Biochemist: This site on a bacterial nicotinamidase is mostly loops, with exposed leucines and prolines lying among acidic side chains. How does a binder cover the greasy patches while accommodating the charges beside them? We start from a helical minibinder of 81 residues.

Target sequence: MNEGPALIGWIVDAQVDFMDPQGRLYVKDLGDATDPGATLIVDTLREAAAWMREKCDLLVYTADWHGPEDEEIDLVSPDPLAGTYPPHCMGRSEDASERKGAAIIPEIRPTHPVVLAYDASPNAASVVAAEAVAQRRPVLIQKTRFDVFTGNAATESFLGALQDALGGSLAFVVIGVARDVCVTQAVDGMQARGYAVTAISDATWGLGLEPEVATLARWAQKGRVATLAELREPS

Starting binder: MKEEVFDFTIKLLLEGKTAEEVREEVIEYIKENEENFTEEDIKKQGIFLKKLKKLIENQDGDVEMVIYKLRKQEKFTQILQ

In silico complex, binder last:
């Protein structure tokens, strides 16, 4: 019986365009030539996802799912200081080669996920949550912004429906990219909503927009930060 | 965003200005130099000022960290363009 919160494995934006060195917005500190980038954690992501499949009640992936009209996409003059980026993770592109960048990397790709579409309604959120729990299938949340809570309007309804379907509160174990952007938005948003969060620090990679130690220290103030090895250790 | 606005923002932060003071002075600077800014420039700089306010609040007034993050984002912007 579940005597504590349901444990949700939360995998942020592990997509080809972010994780592949040839991707359209490869996650690394672009100003640091010594940074090998997010490809360095692919094996750790694989191992963490496997641990999550064994230990968590459900897995949720988030994925940027952009079209050319999205506010974060600027085709001509992207400006991160103003919140815009070049085309990436263009799941709504008419160009099939561009759409491939939005796929979750093969090493951790979910099998037959239940999709919470980028434009889903609250009613769809309830159906997705119920189906995922009943069939023990992972969920894929498509989003159009860094912050999953604003990038898919159904996200909060979905979490509420998960609580109903799993019969209790939720706690999260979080991995993915970028540590200092999309992952931070998920962790901060979960903590602000009162959820317990454990971030697996060595299963994240950043854009270098915030020092790693500062990000991890902030998360640790309201939650837990651990390496994958630490989580595997017997208590 | 325009390099001159970014440099002015860094200067104001180093002078110890609050988020509101920075916002007010940057807006005034833009108004005084309006001929140098397109409508798109002004839109982007408004978004930047909102992000700056949140950034300062999230760092509990740690000006050194705020400047660090701004310089990293500016470098990222330069590389993308």
């Amino acid at each position: 019986m579940n005597e504590g919160p349901a444990l949700i494995g939360w995998i942020v934006d592990a997509q080809v365009d972010f994780m592949d060195p040839q991707g359209r917005l490869y996650v690394k500190d672009l100003g640091d030539a010594t940074d090998p980038g997010a490809t360095l954690i692919v094996d750790t992501l694989r191992e963490a996802a496997a641990w999550m499949r064994e230990k968590c009640d459900l897995l949720v992936y988030t994925a940027d799912w952009h079209g050319p009209e999205d506010e974060e996409i600027d085709l001509v003059s992207p400006d991160p200081l103003a919140g815009t980026y070049p085309p990436h993770c263009m799941g709504r592109s008419e160009d099939a080669s561009e759409r491939k960048g939005a796929a979750i990397i093969p090493e951790i790709r979910p099998t037959h996920p239940v999709v919470l579409a980028y434009d889903a309604s609250p009613n769809a959120a309830s159906v997705v949550a119920a189906e995922a729990v009943a069939q023990r299938r992972p969920v894929l949340i498509q989003k159009t912004r860094f912050d999953v809570f604003t990038g898919n309007a159904a996200t909060e309804s979905f979490l509420g429906a998960l609580q109903d379907a799993l019969g209790g509160s939720l706690a999260f174990v979080v991995i993915g990219v970028a540590r200092d952007v999309c992952v931070t938005q998920a962790v901060d948003g979960m903590q602000a909503r009162g959820y317990a969060v454990t971030a697996i620090s060595d299963a994240t990679w950043g854009l270098g927009l915030e020092p790693e130690v500062a990000t991890l220290a902030r998360w640790a103030q309201k939650g837990r930060v651990a390496t994958l090895a630490e989580l595997r250790e017997p208590s | 965003m325009k390099e001159e606005v970014f440099d002015f923002t860094i200067k104001l932060l180093l002078e110890g200005k609050t988020a509101e003071e920075v916002r007010e002075e940057v807006i005034e600077y833009i108004k005084e130099n309006e001929e140098n800014f397109t409508e798109e420039d002004i839109k982007k700089q408004g978004i930047f000022l909102k992000k700056l306010k949140k950034l300062i609040e999230n760092q509990d007034g740690d000006v050194e960290m705020v400047i660090y993050k701004l310089r990293k984002q500016e470098k990222f912007t330069q590389i993308l363009q």

Structural biologist: We can compare each variant with the best design so far, which we call the template. All the structures and outcomes here are computed predictions, untested by experiment.

Biochemist: What's the binding outcome of aspartate in place of the binder's Phe48?

Structural biologist: A large predicted reduction. Phe48, on helix 3, rests against the target's Leu81, and the variant has no reliable bound arrangement. A carboxylate is probably a poor substitute for a ring covering a hydrocarbon side chain. Phe48 stays.

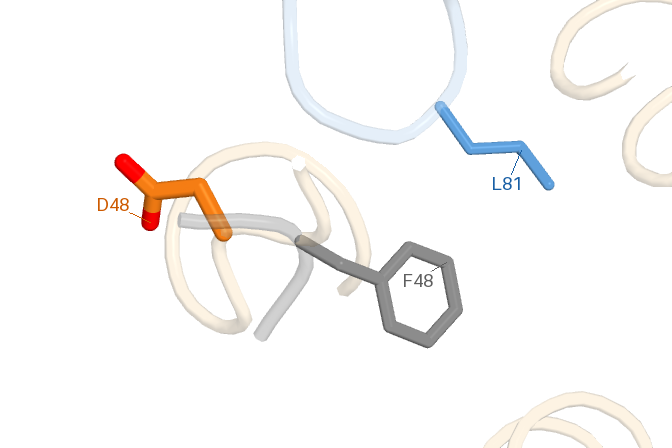
Aspartate in place of Phe48, overlaid on the template's pose near target Leu81, with the old side chain gray, the new one orange and target residues blue. Only one of the repeated predictions is pictured each time, with dashes for its possible hydrogen bonds; the discussion ignores those that don't recur across predictions.

Biochemist: Explain what aspartate in place of Gln81 does to binding.

Structural biologist: It impairs predicted binding. The binder's terminal glutamine hydrogen-bonds to the backbone of target Pro78, while the variant cannot be placed with confidence. Aspartate's side chain cannot donate that bond and may be repelled by target Asp79. We keep glutamine.

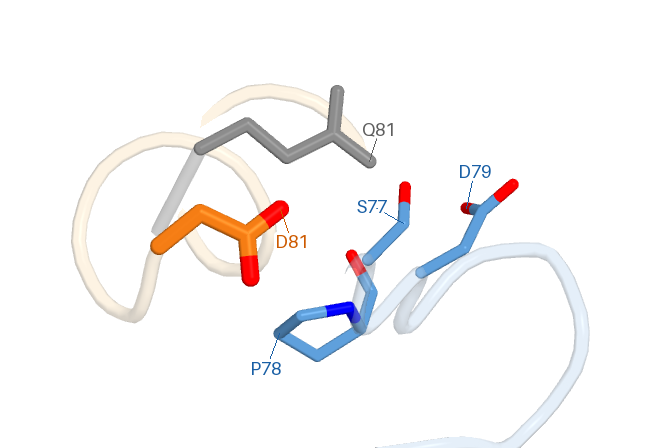
Aspartate in place of Gln81, overlaid on the template's pose beside target Ser77, Pro78 and Asp79.

Biochemist: Would threonine in place of Lys75 be worth keeping?

Structural biologist: No, predicted binding declines sharply, and the docking becomes uncertain. Lys75 only grazes target Gly31, so contacts don't explain this. Perhaps the lost positive charge matters, or the beta-branched threonine unsettles helix 4.

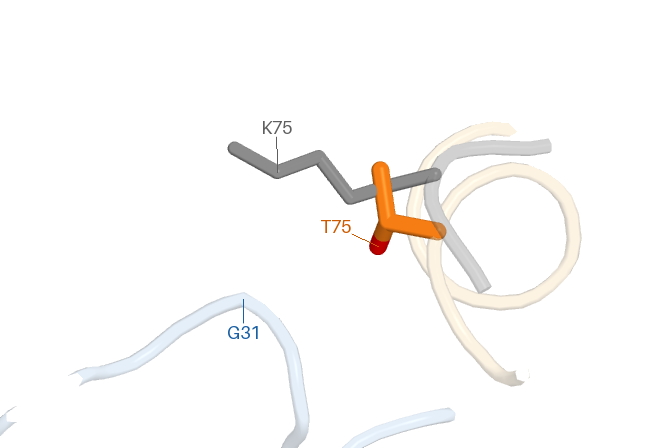
Threonine in place of Lys75, overlaid on the template's pose near target Gly31.

Biochemist: How's binding affected by arginine in place of that same Lys75?

Structural biologist: It isn't, really, in the prediction. Arginine brushes target Gly31 just as lightly. Both residues are long, positive and comfortable in a helix, which may be what threonine lacks. The template keeps lysine.

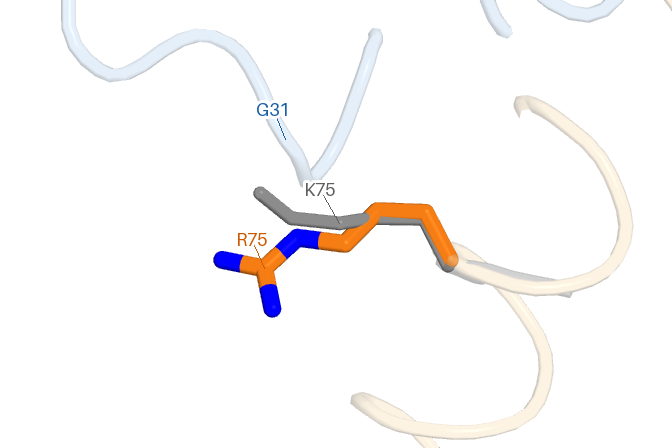
Arginine in place of Lys75, near target Gly31.

Biochemist: Does asparagine in place of Ile79 tend to improve or spoil binding?

Structural biologist: It seems to do neither, as modelled. Asparagine still lies against target Leu30, suggesting that this contact doesn't require a hydrophobic residue. Elsewhere, binder Glu74 eases off target Leu81 and binder Thr77 off target Asp79, at no evident cost. Isoleucine remains.

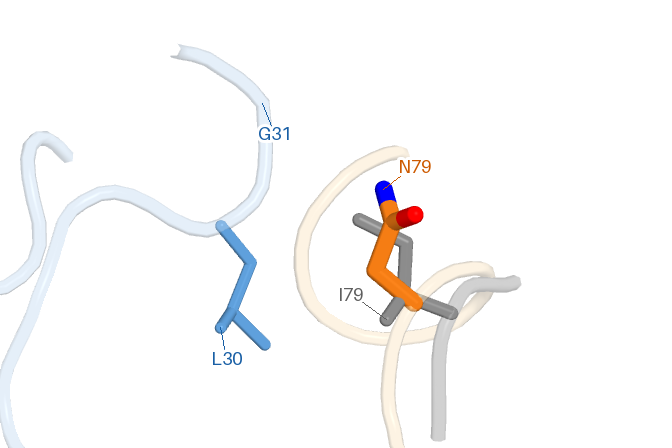
Asparagine in place of Ile79, beside target Leu30 and Gly31.

Biochemist: Choose a label for asparagine in place of Lys44 together with tyrosine in place of Lys72: beneficial, detrimental or neutral.

Structural biologist: Detrimental to predicted binding, and strongly so. In the template, Lys44 forms a salt bridge with target Asp74, hydrogen-bonds to the target's Ser77 backbone and touches its Ala82. Binder Lys72 pairs with target Asp29 and leans on target Leu209. No dependable complex emerges for the variant. Removing two positive charges from an acidic site plausibly hurts, but this round cannot divide the blame. Both lysines stay.

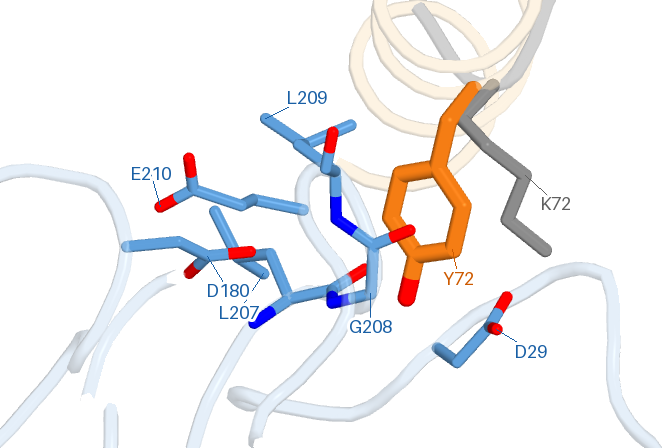
Tyrosine in place of Lys72, overlaid on the template's pose near target Asp29, Leu209 and Glu210.

Biochemist: What's the outcome of histidine in place of Lys72 with leucine in place of Phe76?

Structural biologist: A large reduction in predicted binding, so neither is kept. Phe76 nestles among the target's Leu30, Pro80, Tyr85, Leu207 and Leu209, and the variant's placement is unclear. Leucine offers less surface, while the shorter, mostly neutral histidine is unlikely to preserve the bridge to target Asp29. Either mutation, or both, could be responsible.

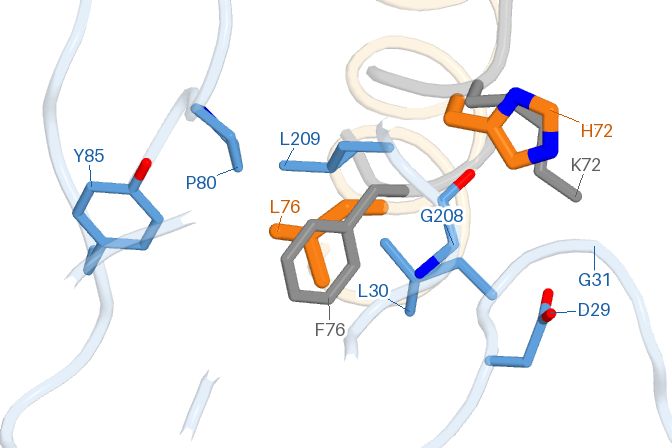
Histidine in place of Lys72 and leucine in place of Phe76, with target Asp29, Leu30, Pro80, Tyr85 and Leu209.

Biochemist: Explain what isoleucine in place of Lys69 does.

Structural biologist: It enhances predicted binding. Lys69 forms a salt bridge with target Glu210 but also sits near the positive target Arg218. Isoleucine keeps the packing against Glu210, and relief from repulsion may outweigh the lost bridge. Other contacts shift too: binder Gln59 gains a hydrogen bond to Glu210 and binder Leu80 reaches target Leu30, while binder Lys44 loses its bond to target Ser77 and binder Glu74 its packing on target Leu81. Ile69 enters the template.

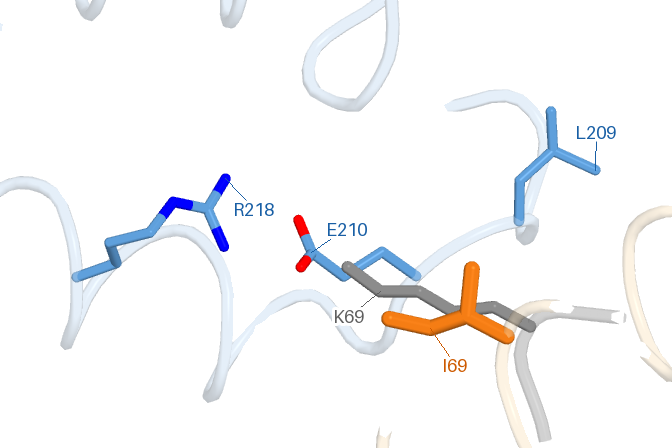
Isoleucine in place of Lys69, near target Leu209, Glu210 and Arg218.

Biochemist: If arginine in place of Asn58 were adopted, would it be worth keeping?

Structural biologist: Yes, predicted binding improves. Asparagine scarcely reaches the target's Asp188 and Arg218. The longer arginine forms a salt bridge with Asp188 and lies against target Thr184 and Arg218. Those gains apparently outweigh the nearby like charge, and Arg58 is carried forward.

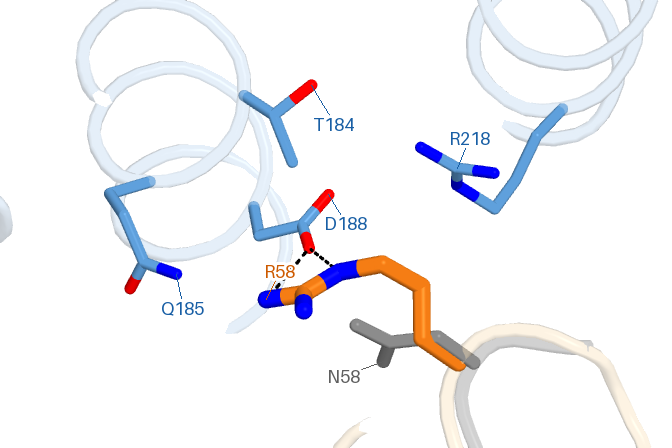
Arginine in place of Asn58, near target Thr184, Asp188 and Arg218.

Biochemist: How's binding affected by aspartate in place of the new Arg58?

Structural biologist: Negatively, by prediction. The bridge and packing disappear, leaving a negative charge near target Asp188. A hydrogen bond that binder Thr77 makes in this template, to the backbone of target Leu81, also goes. This supports the idea that Asp188 sets the charge preference here. Arginine stays.

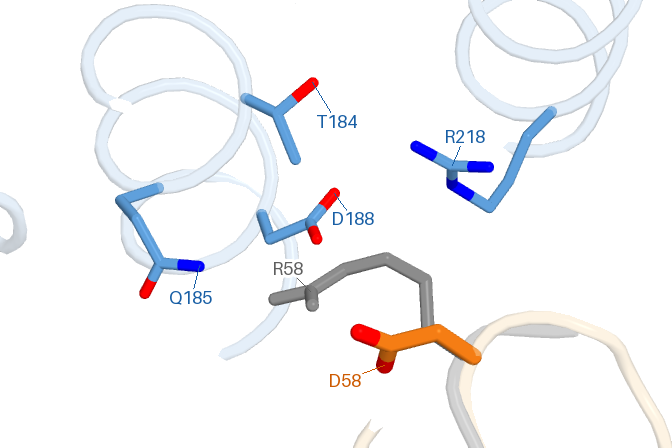
Aspartate in place of Arg58, near target Thr184, Asp188 and Arg218.

Biochemist: Does phenylalanine in place of Lys75, with lysine in place of Phe76, tend to improve or spoil binding?

Structural biologist: It is predicted to spoil it badly, leaving no trustworthy bound position. The swap preserves composition, but probably directs a charge into the hydrophobic patch around target Leu30 and Pro80. It also removes the positive residue from binder position 75, so the effects can't be separated. The template stands.

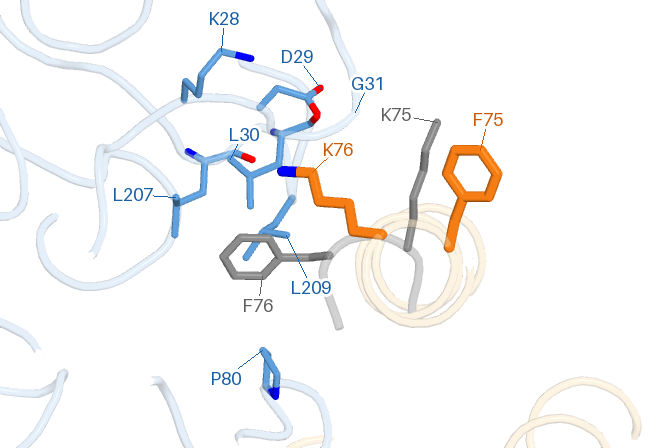
Phenylalanine in place of Lys75 and lysine in place of Phe76, overlaid on the template's pose near target Leu30, Gly31, Pro80 and Leu209.

Biochemist: Is valine in place of Ile47 beneficial, detrimental or neutral?

Structural biologist: Neutral for predicted binding. Both side chains meet target Ala82, so isoleucine's extra carbon seems to contribute little. With nothing gained, Ile47 remains.

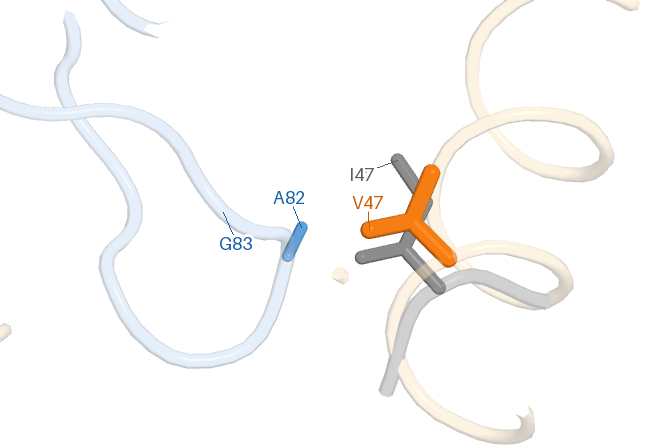
Valine in place of Ile47, beside target Ala82 and Gly83.

Biochemist: What's the outcome of arginine in place of Lys75 on the current template?

Structural biologist: No meaningful shift in predicted binding. Lysine skims target Gly31, and arginine makes no lasting contact with the target, which suggests that this light touch is dispensable. We retain lysine.

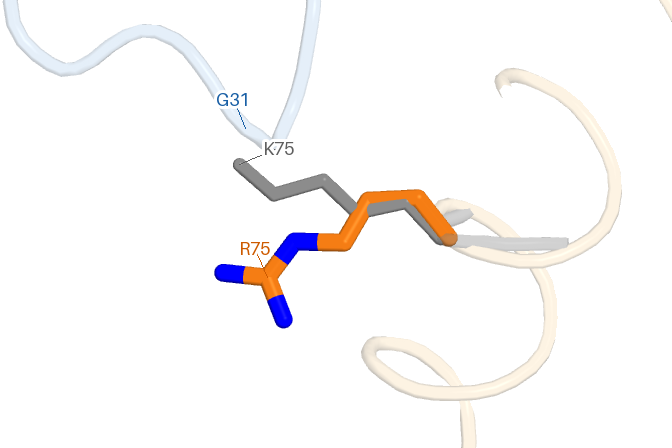
Arginine in place of Lys75, with target Gly31.

Biochemist: Explain what methionine in place of Glu74 and lysine in place of Thr77 do together.

Structural biologist: They enhance predicted binding. Glu74 hardly meets target Leu81, whereas methionine settles against it. Lys77 keeps threonine's contacts with target Asp79 and Pro80, and exchanges the hydrogen bond to the Leu81 backbone for a salt bridge with Asp79. The binder also becomes more positive, which may suit these acidic loops. Neither mutation is tested alone, and both join the template.

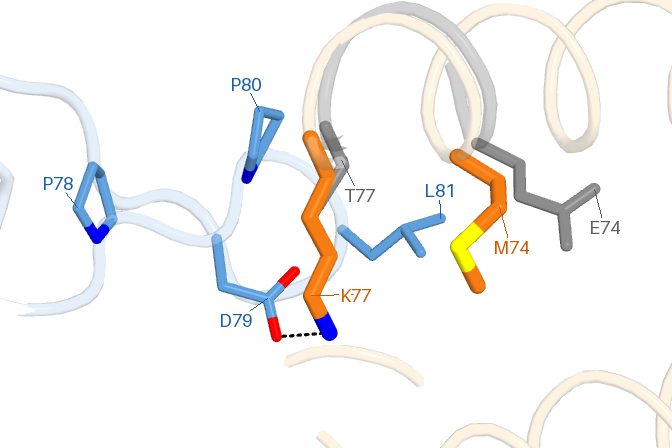
Methionine in place of Glu74 and lysine in place of Thr77, beside target Asp79, Pro80 and Leu81.

Biochemist: Would methionine in place of Tyr68, with proline in place of Leu70, be worth keeping?

Structural biologist: No, predicted binding falls steeply. Tyr68 lies against target Pro211, and Leu70 only just reaches target Leu81. The variant finds no convincing fit. Proline lacks the backbone hydrogen that a helix needs and may distort helix 4, though losing the tyrosine ring could also contribute.

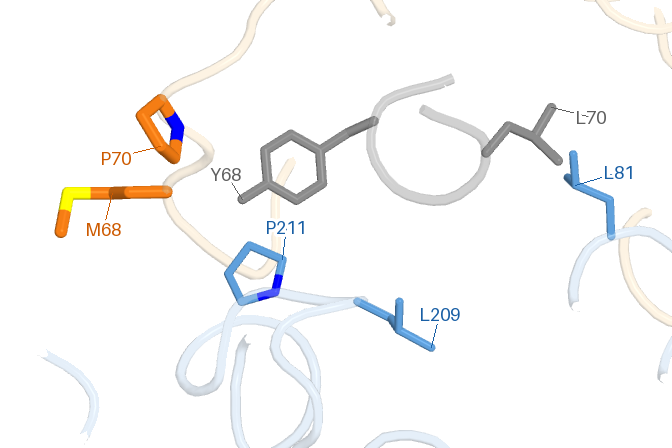
Methionine in place of Tyr68 and proline in place of Leu70, overlaid on the template's pose near target Leu81, Leu209 and Pro211.

Biochemist: How's binding affected by tyrosine in place of Gln73?

Structural biologist: Hardly at all, as computed. Tyrosine keeps glutamine's contacts with target Leu81 and Leu209 and adds target Pro80. Touching more of the target brings no clear advantage here, so glutamine stays.

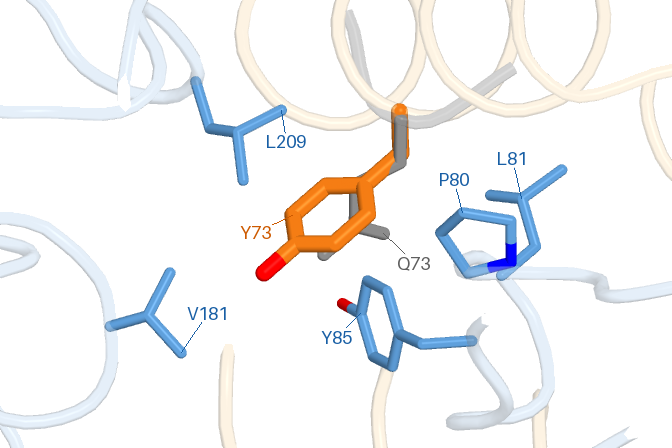
Tyrosine in place of Gln73, among target Pro80, Leu81 and Leu209.

Biochemist: Does tyrosine in place of Leu70 tend to improve or spoil binding?

Structural biologist: It tends to spoil it in the prediction. Tyrosine makes fuller contact with target Leu81 than leucine does, but binder Lys51 loses its contact with target Gly83. The bulky ring may shift how that loop sits against the binder. We keep Leu70.

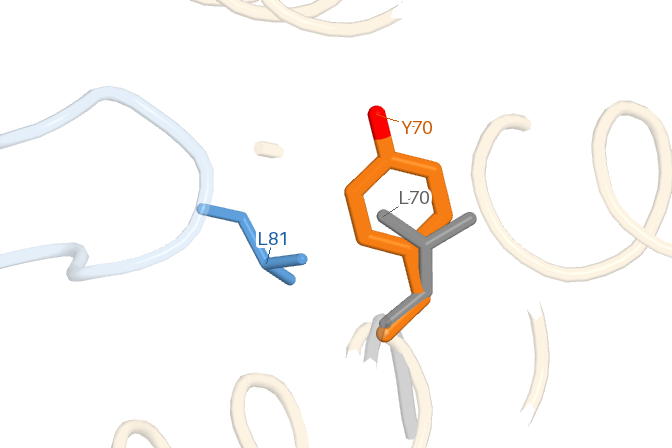
Tyrosine in place of Leu70, beside target Leu81.

Biochemist: Choose a label for leucine in place of Phe76 with phenylalanine in place of Leu80: beneficial, detrimental or neutral.

Structural biologist: Beneficial for predicted binding. Leu76 retains the target's Leu30, Pro80 and Tyr85 but gives up its Leu207 and Leu209. Binder Phe80 keeps leucine's contacts with target Pro78, Pro80 and Pro86 and adds target Leu25 and Tyr85. Moving the ring one helical turn along may fit the patch better. Leu76 also appears in the unfavorable pair with His72, so either histidine causes that loss or Phe80 compensates for the smaller residue. Both mutations are kept.

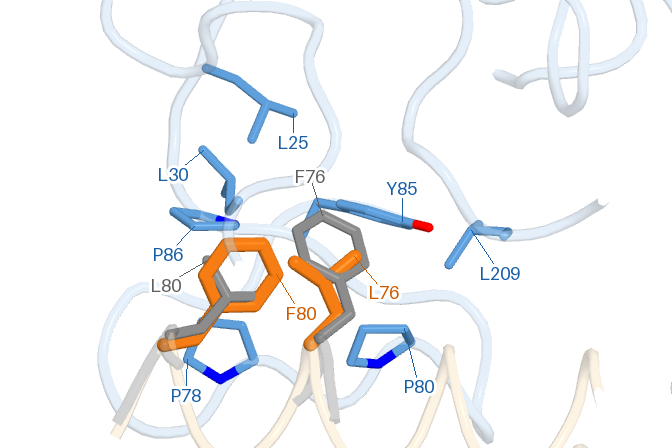
Leucine in place of Phe76 and phenylalanine in place of Leu80, among target Leu25, Leu30, Pro78, Pro80, Tyr85 and Pro86.

Biochemist: Which design ranks best overall?

Structural biologist: The one carrying Arg58, Ile69, Met74, Leu76, Lys77 and Phe80. Its predicted binding is far better than that of the start, and its interface is modelled with confidence.

Its sequence: MKEEVFDFTIKLLLEGKTAEEVREEVIEYIKENEENFTEEDIKKQGIFLKKLKKLIERQDGDVEMVIYILRKQMKLKQIFQ

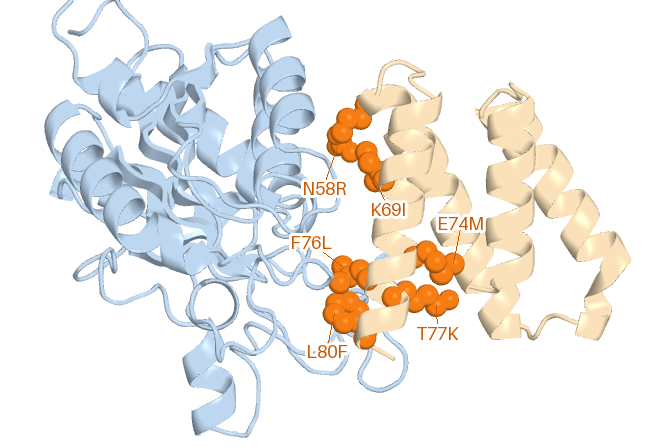
The whole final complex, with the target pale blue, the binder pale orange and the side chains that differ from the start as orange spheres.

Biochemist: So what does this target want from a binder?

Structural biologist: The predictions favor hydrophobic cover for its loops, supplied largely by helix 4. Binder Leu76 and Phe80 share the patch around target Pro80 and Tyr85, while binder Met74 and, from helix 3, Phe48 cover target Leu81. Around these, they favor long positive side chains facing acids: binder Arg58, Lys72 and Lys77 against target Asp188, Asp29 and Asp79, respectively. The evidence for binder positions 72, 74, 76, 77 and 80 comes only from paired mutations.

Elsewhere on the binder, they prefer isoleucine to lysine at 69, near target Arg218, lysine or arginine to threonine at 75, and glutamine to aspartate at 81. Positions 47, 73 and 79 tolerate the alternatives tried. The predictions argue against acids at 48 and 58, a bulky ring at 70, and combinations that remove Lys72, put a charge at 76 or introduce proline into helix 4.